User: I have a nanobody designed against HypA, a hydrogenase maturation nickel metallochaperone from Gemmatimonadota. How does it sit on the target?

Target: MHEMSLALEVCRIAKRHVSREQLEQIVEVGIEVGDQSGVEPDSLEFWLESMLTTPPFKQGRPVITRVRGDVLRVSYLEVDDGRPDD

Starting design: EVQLVESGGGLVQPGGSLRLSCAASGFTFSNYYMSWVRQAPGKGLEWIGRISRDGRTIYNPSLESLVTISRDNSKNTLYLQMNSLRAEDTATYYCARSSYGIIPLGGAEGLDVWGQGTTVTVSS

This is the structural model for those sequences.
Amino acid sequence: MHEMSLALEVCRIAKRHVSREQLEQIVEVGIEVGDQSGVEPDSLEFWLESMLTTPPFKQGRPVITRVRGDVLRVSYLEVDDGRPDD
Amino acid sequence: EVQLVESGGGLVQPGGSLRLSCAASGFTFSNYYMSWVRQAPGKGLEWIGRISRDGRTIYNPSLESLVTISRDNSKNTLYLQMNSLRAEDTATYYCARSSYGIIPLGGAEGLDVWGQGTTVTVSS
Repeated sequence: MHEMSLALEVCRIAKRHVSREQLEQIVEVGIEVGDQSGVEPDSLEFWLESMLTTPPFKQGRPVITRVRGDVLRVSYLEVDDGRPDD
Repeated sequence: EVQLVESGGGLVQPGGSLRLSCAASGFTFSNYYMSWVRQAPGKGLEWIGRISRDGRTIYNPSLESLVTISRDNSKNTLYLQMNSLRAEDTATYYCARSSYGIIPLGGAEGLDVWGQGTTVTVSS
């Protein structure tokens, strides 16, 4: 389960960058997947769709961008706290 | 209205140092994650790093030894310190603001306001 282990690492990265209360506010996780990374994007997406909607997460979804090279990177998190931006 | 204006670019010799500034206006600067991005002539965008609202930084690993990002929220100003510059660091350097709610971790996605850029040329 190579992609499952990678999805767990993506979730660990998210947990490191927001508070536990904010995990339920995550609506999007951006990931770059390179064509030389050895990662199947659809399989990673499948696992992340499950994990990002399972506690301690609630309503997250993965957004995978396919790039060139040996790249696997969490590029951003999006949180929705209900406040309008400036 | 919402604006980012970079300054401090110019010609510098190899091995030199340069500090770029980015003046922000028209929004509550202290509420936003900020990033630096560069584009070498004929190349794509390269994300340099980001700084959180309270000053915590993450850098592109390939540039980490070269750069330091800082901010002064009381002056609405973002900074990029560059050291030990090389010819391949010649580029246009942009500051950029994350959309509200976006926490950038390693790429240029989610950046909604960009400056016009300042050009750094590293040449003897």

Expert: All structures and binding outcomes here are computed predictions, not measurements. Numbering is sequential along each chain, with no antibody scheme.

The binder's CDR3 runs along a target strand, where G101, I103 and L105 form backbone hydrogen bonds with target V79, L77 and S75, respectively. Binder Y100 and CDR1 hold the target's tail, between D81 and D86.

User: If G106→V and A108→V were the only differences, would binding remain the same?

Expert: G106 only grazes target R73, V74 and S75, and A108 has no lasting contact. Binding is predicted to increase, making this mutant the best design so far. V106 rests against target R73 and S75 and forms a backbone hydrogen bond with S75, though binder L105 loses target L77. V108 still has no steady partner, so added packing at 106 is plausible as a cause, but neither replacement is isolated.

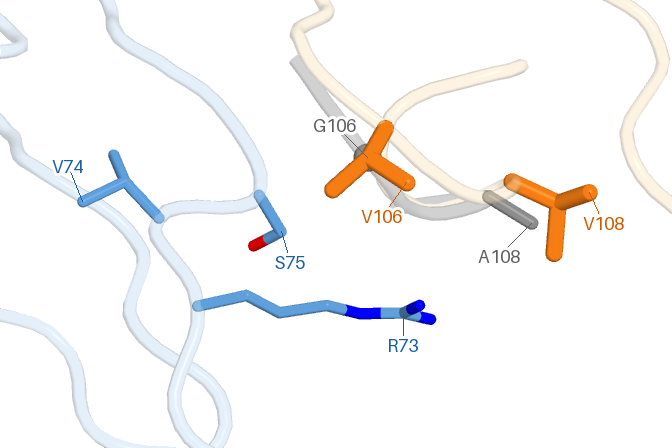
G106→V and A108→V near target R73, V74 and S75, with old side chains gray, new ones orange and target residues blue. Each close-up shows one of several predicted models, with close polar atoms joined by dashes; the text goes by what most predictions agree on, which may be fewer bonds.

User: Before I order S99→P with I103→V, do they hurt binding?

Expert: S99 has no steady contact, while I103 meets target L77 through packing and a backbone bond. The pair is predicted to be essentially neutral and is not kept. V103 retains both interactions. Binder I58 gains target H17 while binder E109 loses target T65, S75 and Y76, shifts that may offset each other.

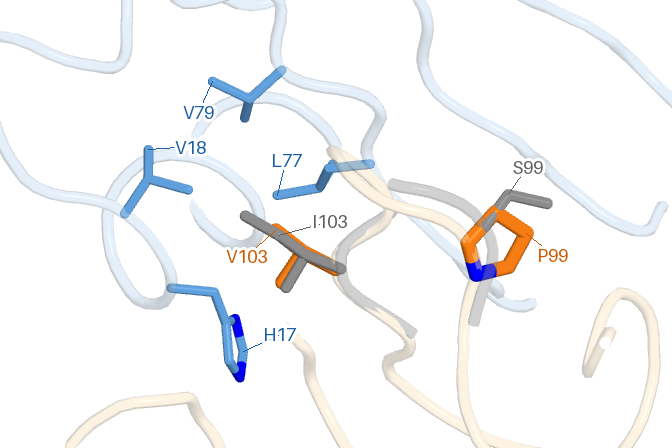
I103→V and S99→P, with target H17, V18, L77 and V79.

User: I'm curious whether I102→L with P104→A holds the target more firmly.

Expert: I102 lies against target Y76 and E78, and P104 brushes target S75 and Y76. The predicted hold is far weaker, and no reliable pose emerges. Altering both a branched side chain and a rigid proline may unsettle the loop.

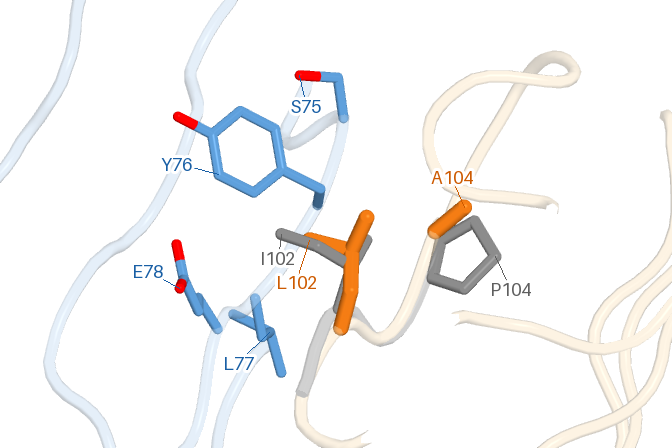
I102→L and P104→A beside target S75, Y76, L77 and E78.

User: Thinking about D54→S. Worth it?

Expert: D54, in CDR2, has no stable target contact. Probably not, as binding is predicted to fall. S54 has none either, so contacts do not explain the loss.

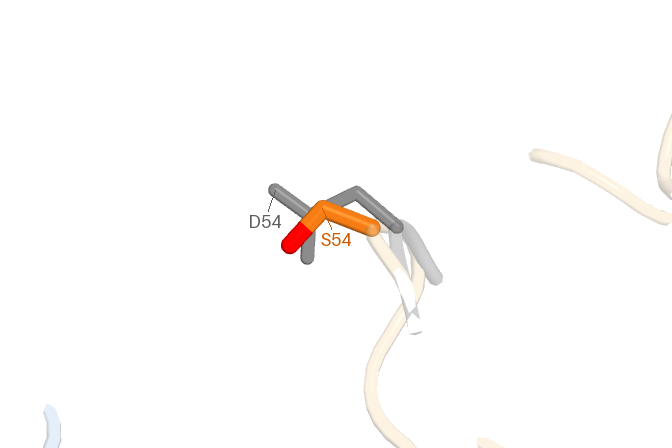
D54→S, with no target residue close enough to draw.

User: Is binding preserved, improved or reduced following I102→V?

Expert: I102 leans on target Y76 and E78. Predicted binding is preserved, and the best design so far stands. V102 reaches both residues, suggesting that a smaller side chain with the same branching suffices, although binder V106 loses its packing against target S75.

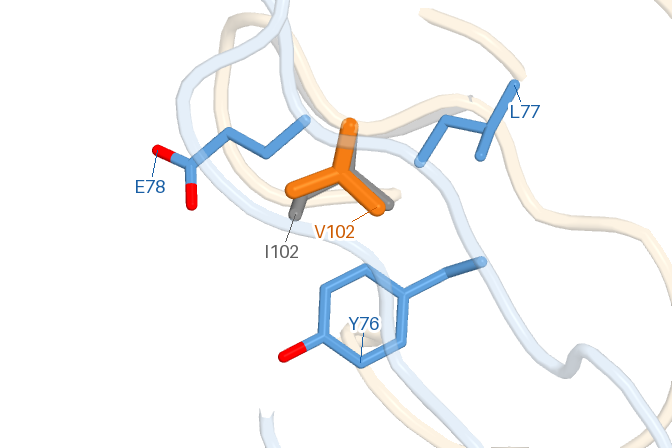
I102→V beside target Y76, L77 and E78.

User: With I103→M as the only difference, would binding stay the same?

Expert: I103 touches target L77 and bonds to its backbone. Computed binding drops sharply. M103 keeps those contacts and adds target V18 and V79, while binder R53 gains a salt bridge to target D81. These gains do not explain the drop; perhaps flexible methionine supports the strand pairing less well than isoleucine, which branches at its beta carbon.

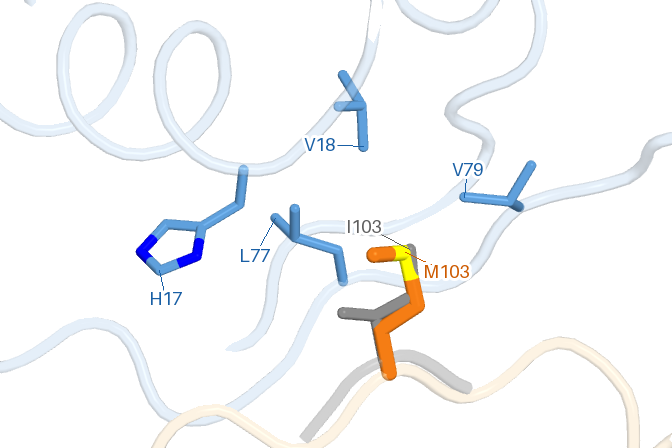
I103→M among target H17, V18, L77 and V79.

User: Before I103→W and L105→N go on the order sheet, do they hurt?

Expert: I103 pairs with target L77, and L105 nestles against target H17, V74 and S75. Yes, predicted binding suffers badly, and the mutant cannot be placed with confidence. Tryptophan may be too bulky, or asparagine too polar to replace leucine's packing.

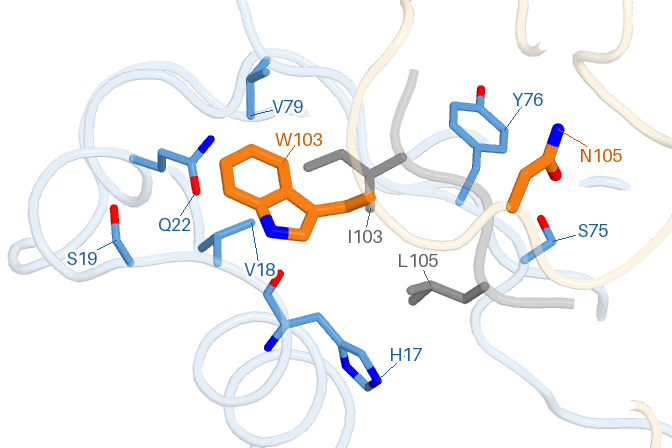
I103→W and L105→N laid onto the earlier design's pose, with target H17, V18, S19, Q22, S75, Y76 and V79.

User: Does T28→V leave the target bound more firmly?

Expert: T28, in CDR1, hydrogen-bonds to target D86 through both backbone and side chain. The target is modelled as bound just as firmly, so threonine stays. V28 keeps the backbone bond and trades the other for packing, while binder I103 loses packing with target L77. The hydroxyl appears dispensable.

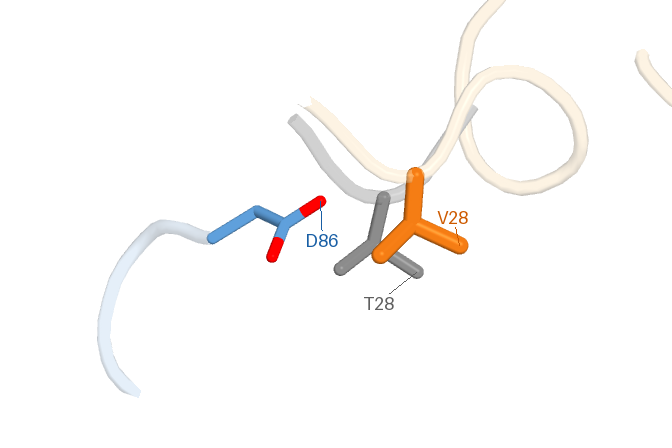
T28→V beside target D86.

User: What about I102→L alone? Worth it?

Expert: I102 spans target Y76 and E78. Probably not, since binding is expected to fall. L102 keeps Y76 but loses E78. Valine keeps both, so branching close to the backbone seems to matter more than size.

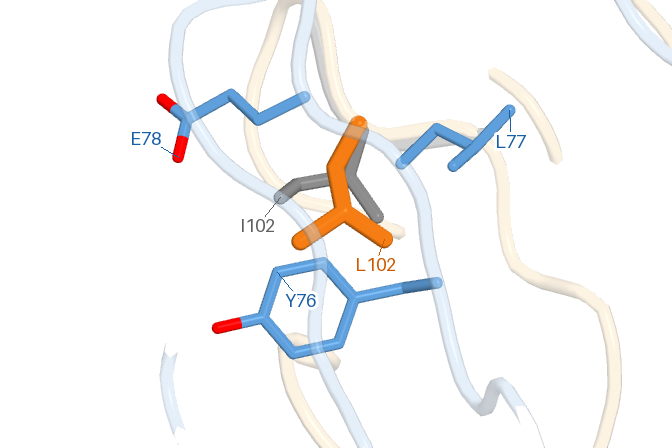
I102→L beside target Y76, L77 and E78.

User: Does R56→S preserve, improve or reduce binding?

Expert: R56 sits in CDR2 without a steady target partner. Predicted binding improves, and this becomes the best design so far, carrying V106 and V108 too. S56 also lacks a partner, and binder I103 loses packing with target L77, so the contacts leave the gain unexplained.

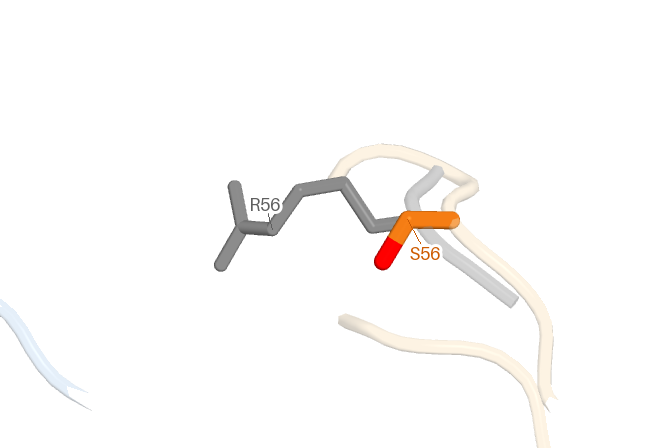
R56→S, with no target residue close enough to draw.

User: If I add only D54→S and I103→V to that design, is binding the same?

Expert: D54 has no lasting contact, and I103 bonds to the backbone of target L77. No, predicted binding decreases. V103 keeps the bond and adds packing there, and binder Y100 settles against target D81. The earlier loss with D54→S alone makes it the likelier cause.

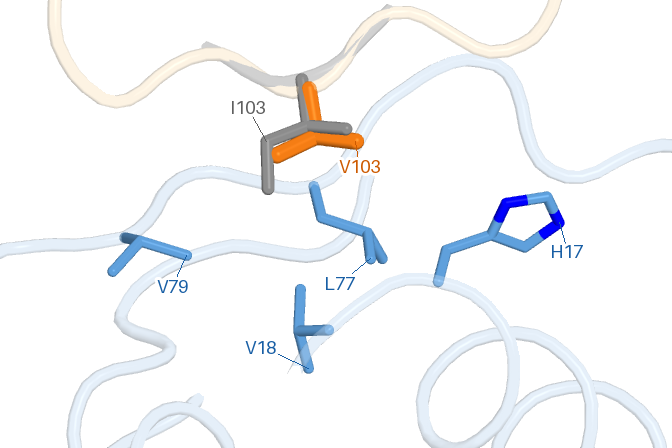
I103→V among target H17, V18, L77 and V79.

User: Before I order L105→I, does it hurt binding?

Expert: L105 contacts target H17, V74 and S75. No, the prediction is essentially neutral, and leucine stays. I105 keeps target H17 and the backbone bond to S75, exchanging V74 and S75 packing for L77. This patch seems to accept either branched hydrophobic shape.

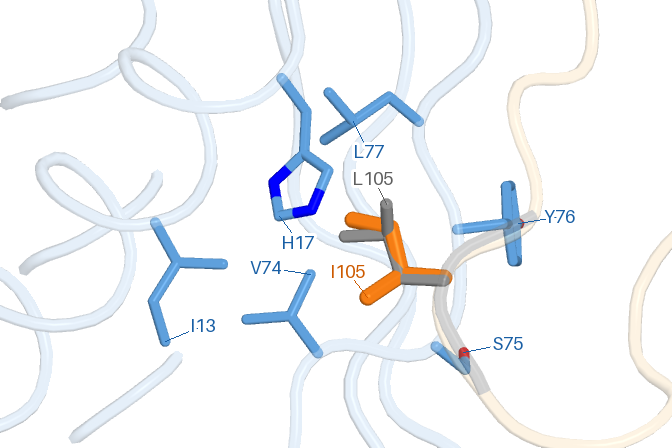
L105→I with target I13, H17, V74, S75, Y76 and L77.

User: I wonder whether P104→G with V106→Y gives a firmer hold.

Expert: P104 skims target S75 and Y76, while V106 presses on target R73 and S75. No, the computed hold is much weaker. G104 still skims the same residues, but Y106 only grazes target V74 and S75, losing the backbone bond. The ring may fit poorly, glycine may loosen the loop, or both.

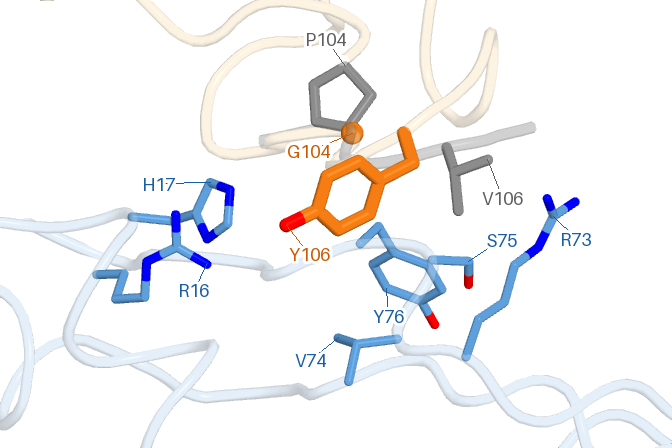
V106→Y and P104→G with target R16, H17, R73, V74, S75 and Y76.

User: Thinking about D54→S alone, now that S56 is in place. Worth it?

Expert: D54 still makes no steady contact. Probably not, as predicted binding falls again. S54 gains no partner, but binder R53 now lies near the similarly positive target R83. Aspartate may help balance local charge, though this repulsion does not appear in the other S54 mutants.

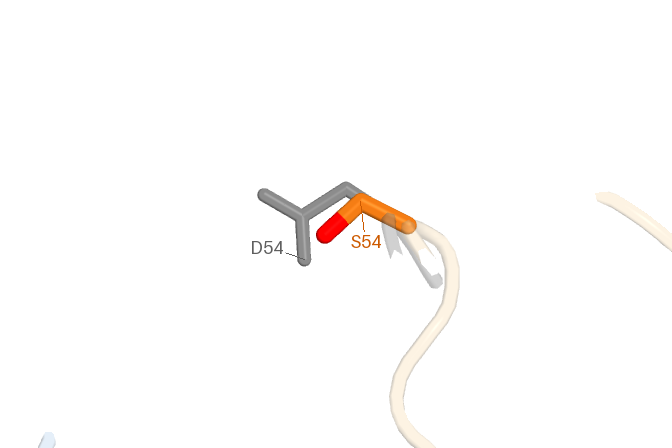
D54→S, with no target residue near enough to show.

User: Is binding preserved, improved or reduced after Y100→E and G101→M?

Expert: Y100 hydrogen-bonds to target R83 and lies against it and D85, while G101 pairs with the backbone of target V79. Predicted binding is greatly reduced, with no trustworthy pose. Glutamate may be repelled by the acidic tail, and methionine may crowd the backbone pairing.

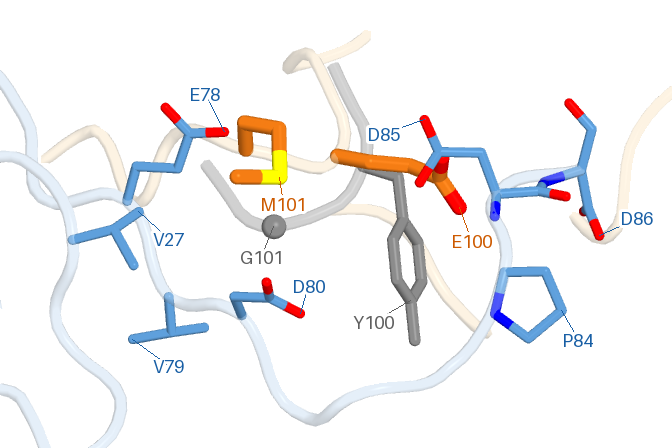
Y100→E and G101→M laid onto the earlier design's pose, with target V27, E78, V79, D80, P84, D85 and D86.

User: If L105→M and V106→G were the only differences, would binding hold steady?

Expert: L105 covers target H17, V74 and S75, and V106 covers target R73 and S75. No, it is predicted to fall steeply. M105 additionally reaches target Y76 and L77, while G106 retains only the backbone bond to S75. Losing valine's packing and stiffness may be responsible, but methionine could contribute.

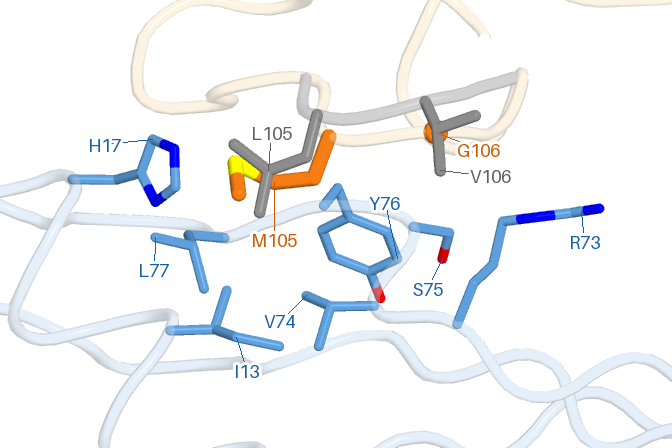
L105→M and V106→G with target I13, H17, R73, V74, S75, Y76 and L77.

User: Which design comes out best overall?

Expert: The one carrying R56→S, G106→V and A108→V, which is predicted to bind far better than the start, with a confidently modelled interface.

Final design: EVQLVESGGGLVQPGGSLRLSCAASGFTFSNYYMSWVRQAPGKGLEWIGRISRDGSTIYNPSLESLVTISRDNSKNTLYLQMNSLRAEDTATYYCARSSYGIIPLVGVEGLDVWGQGTTVTVSS

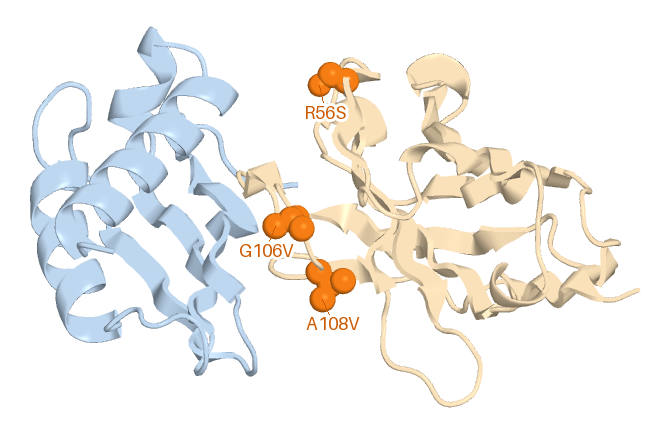
The whole final complex, with the target pale blue, the binder pale orange and side chains that differ from the start as orange spheres.

User: What does this target want from a binder?

Expert: The predictions favor a CDR3 whose backbone pairs with target S75, L77 and V79, supported by compact hydrophobic side chains. On the binder, that means isoleucine or valine at 102 and probably 103, leucine or isoleucine at 105 against target H17, and valine at 106 against target R73 and S75, introduced together with V108.

They also favor keeping binder Y100, G101 and P104, although these are replaced only in pairs. Binder Y32 and either threonine or valine at 28 hold target D86. In CDR2, D54 and S56 are preferred despite lacking steady contacts.

Avoid leucine at 102, methionine at 103 and serine at 54. Paired replacements also caution against large aromatics at 103 or 106, asparagine or methionine at 105, and glycine at 104 or 106. Extra contacts alone do not ensure stronger predicted binding.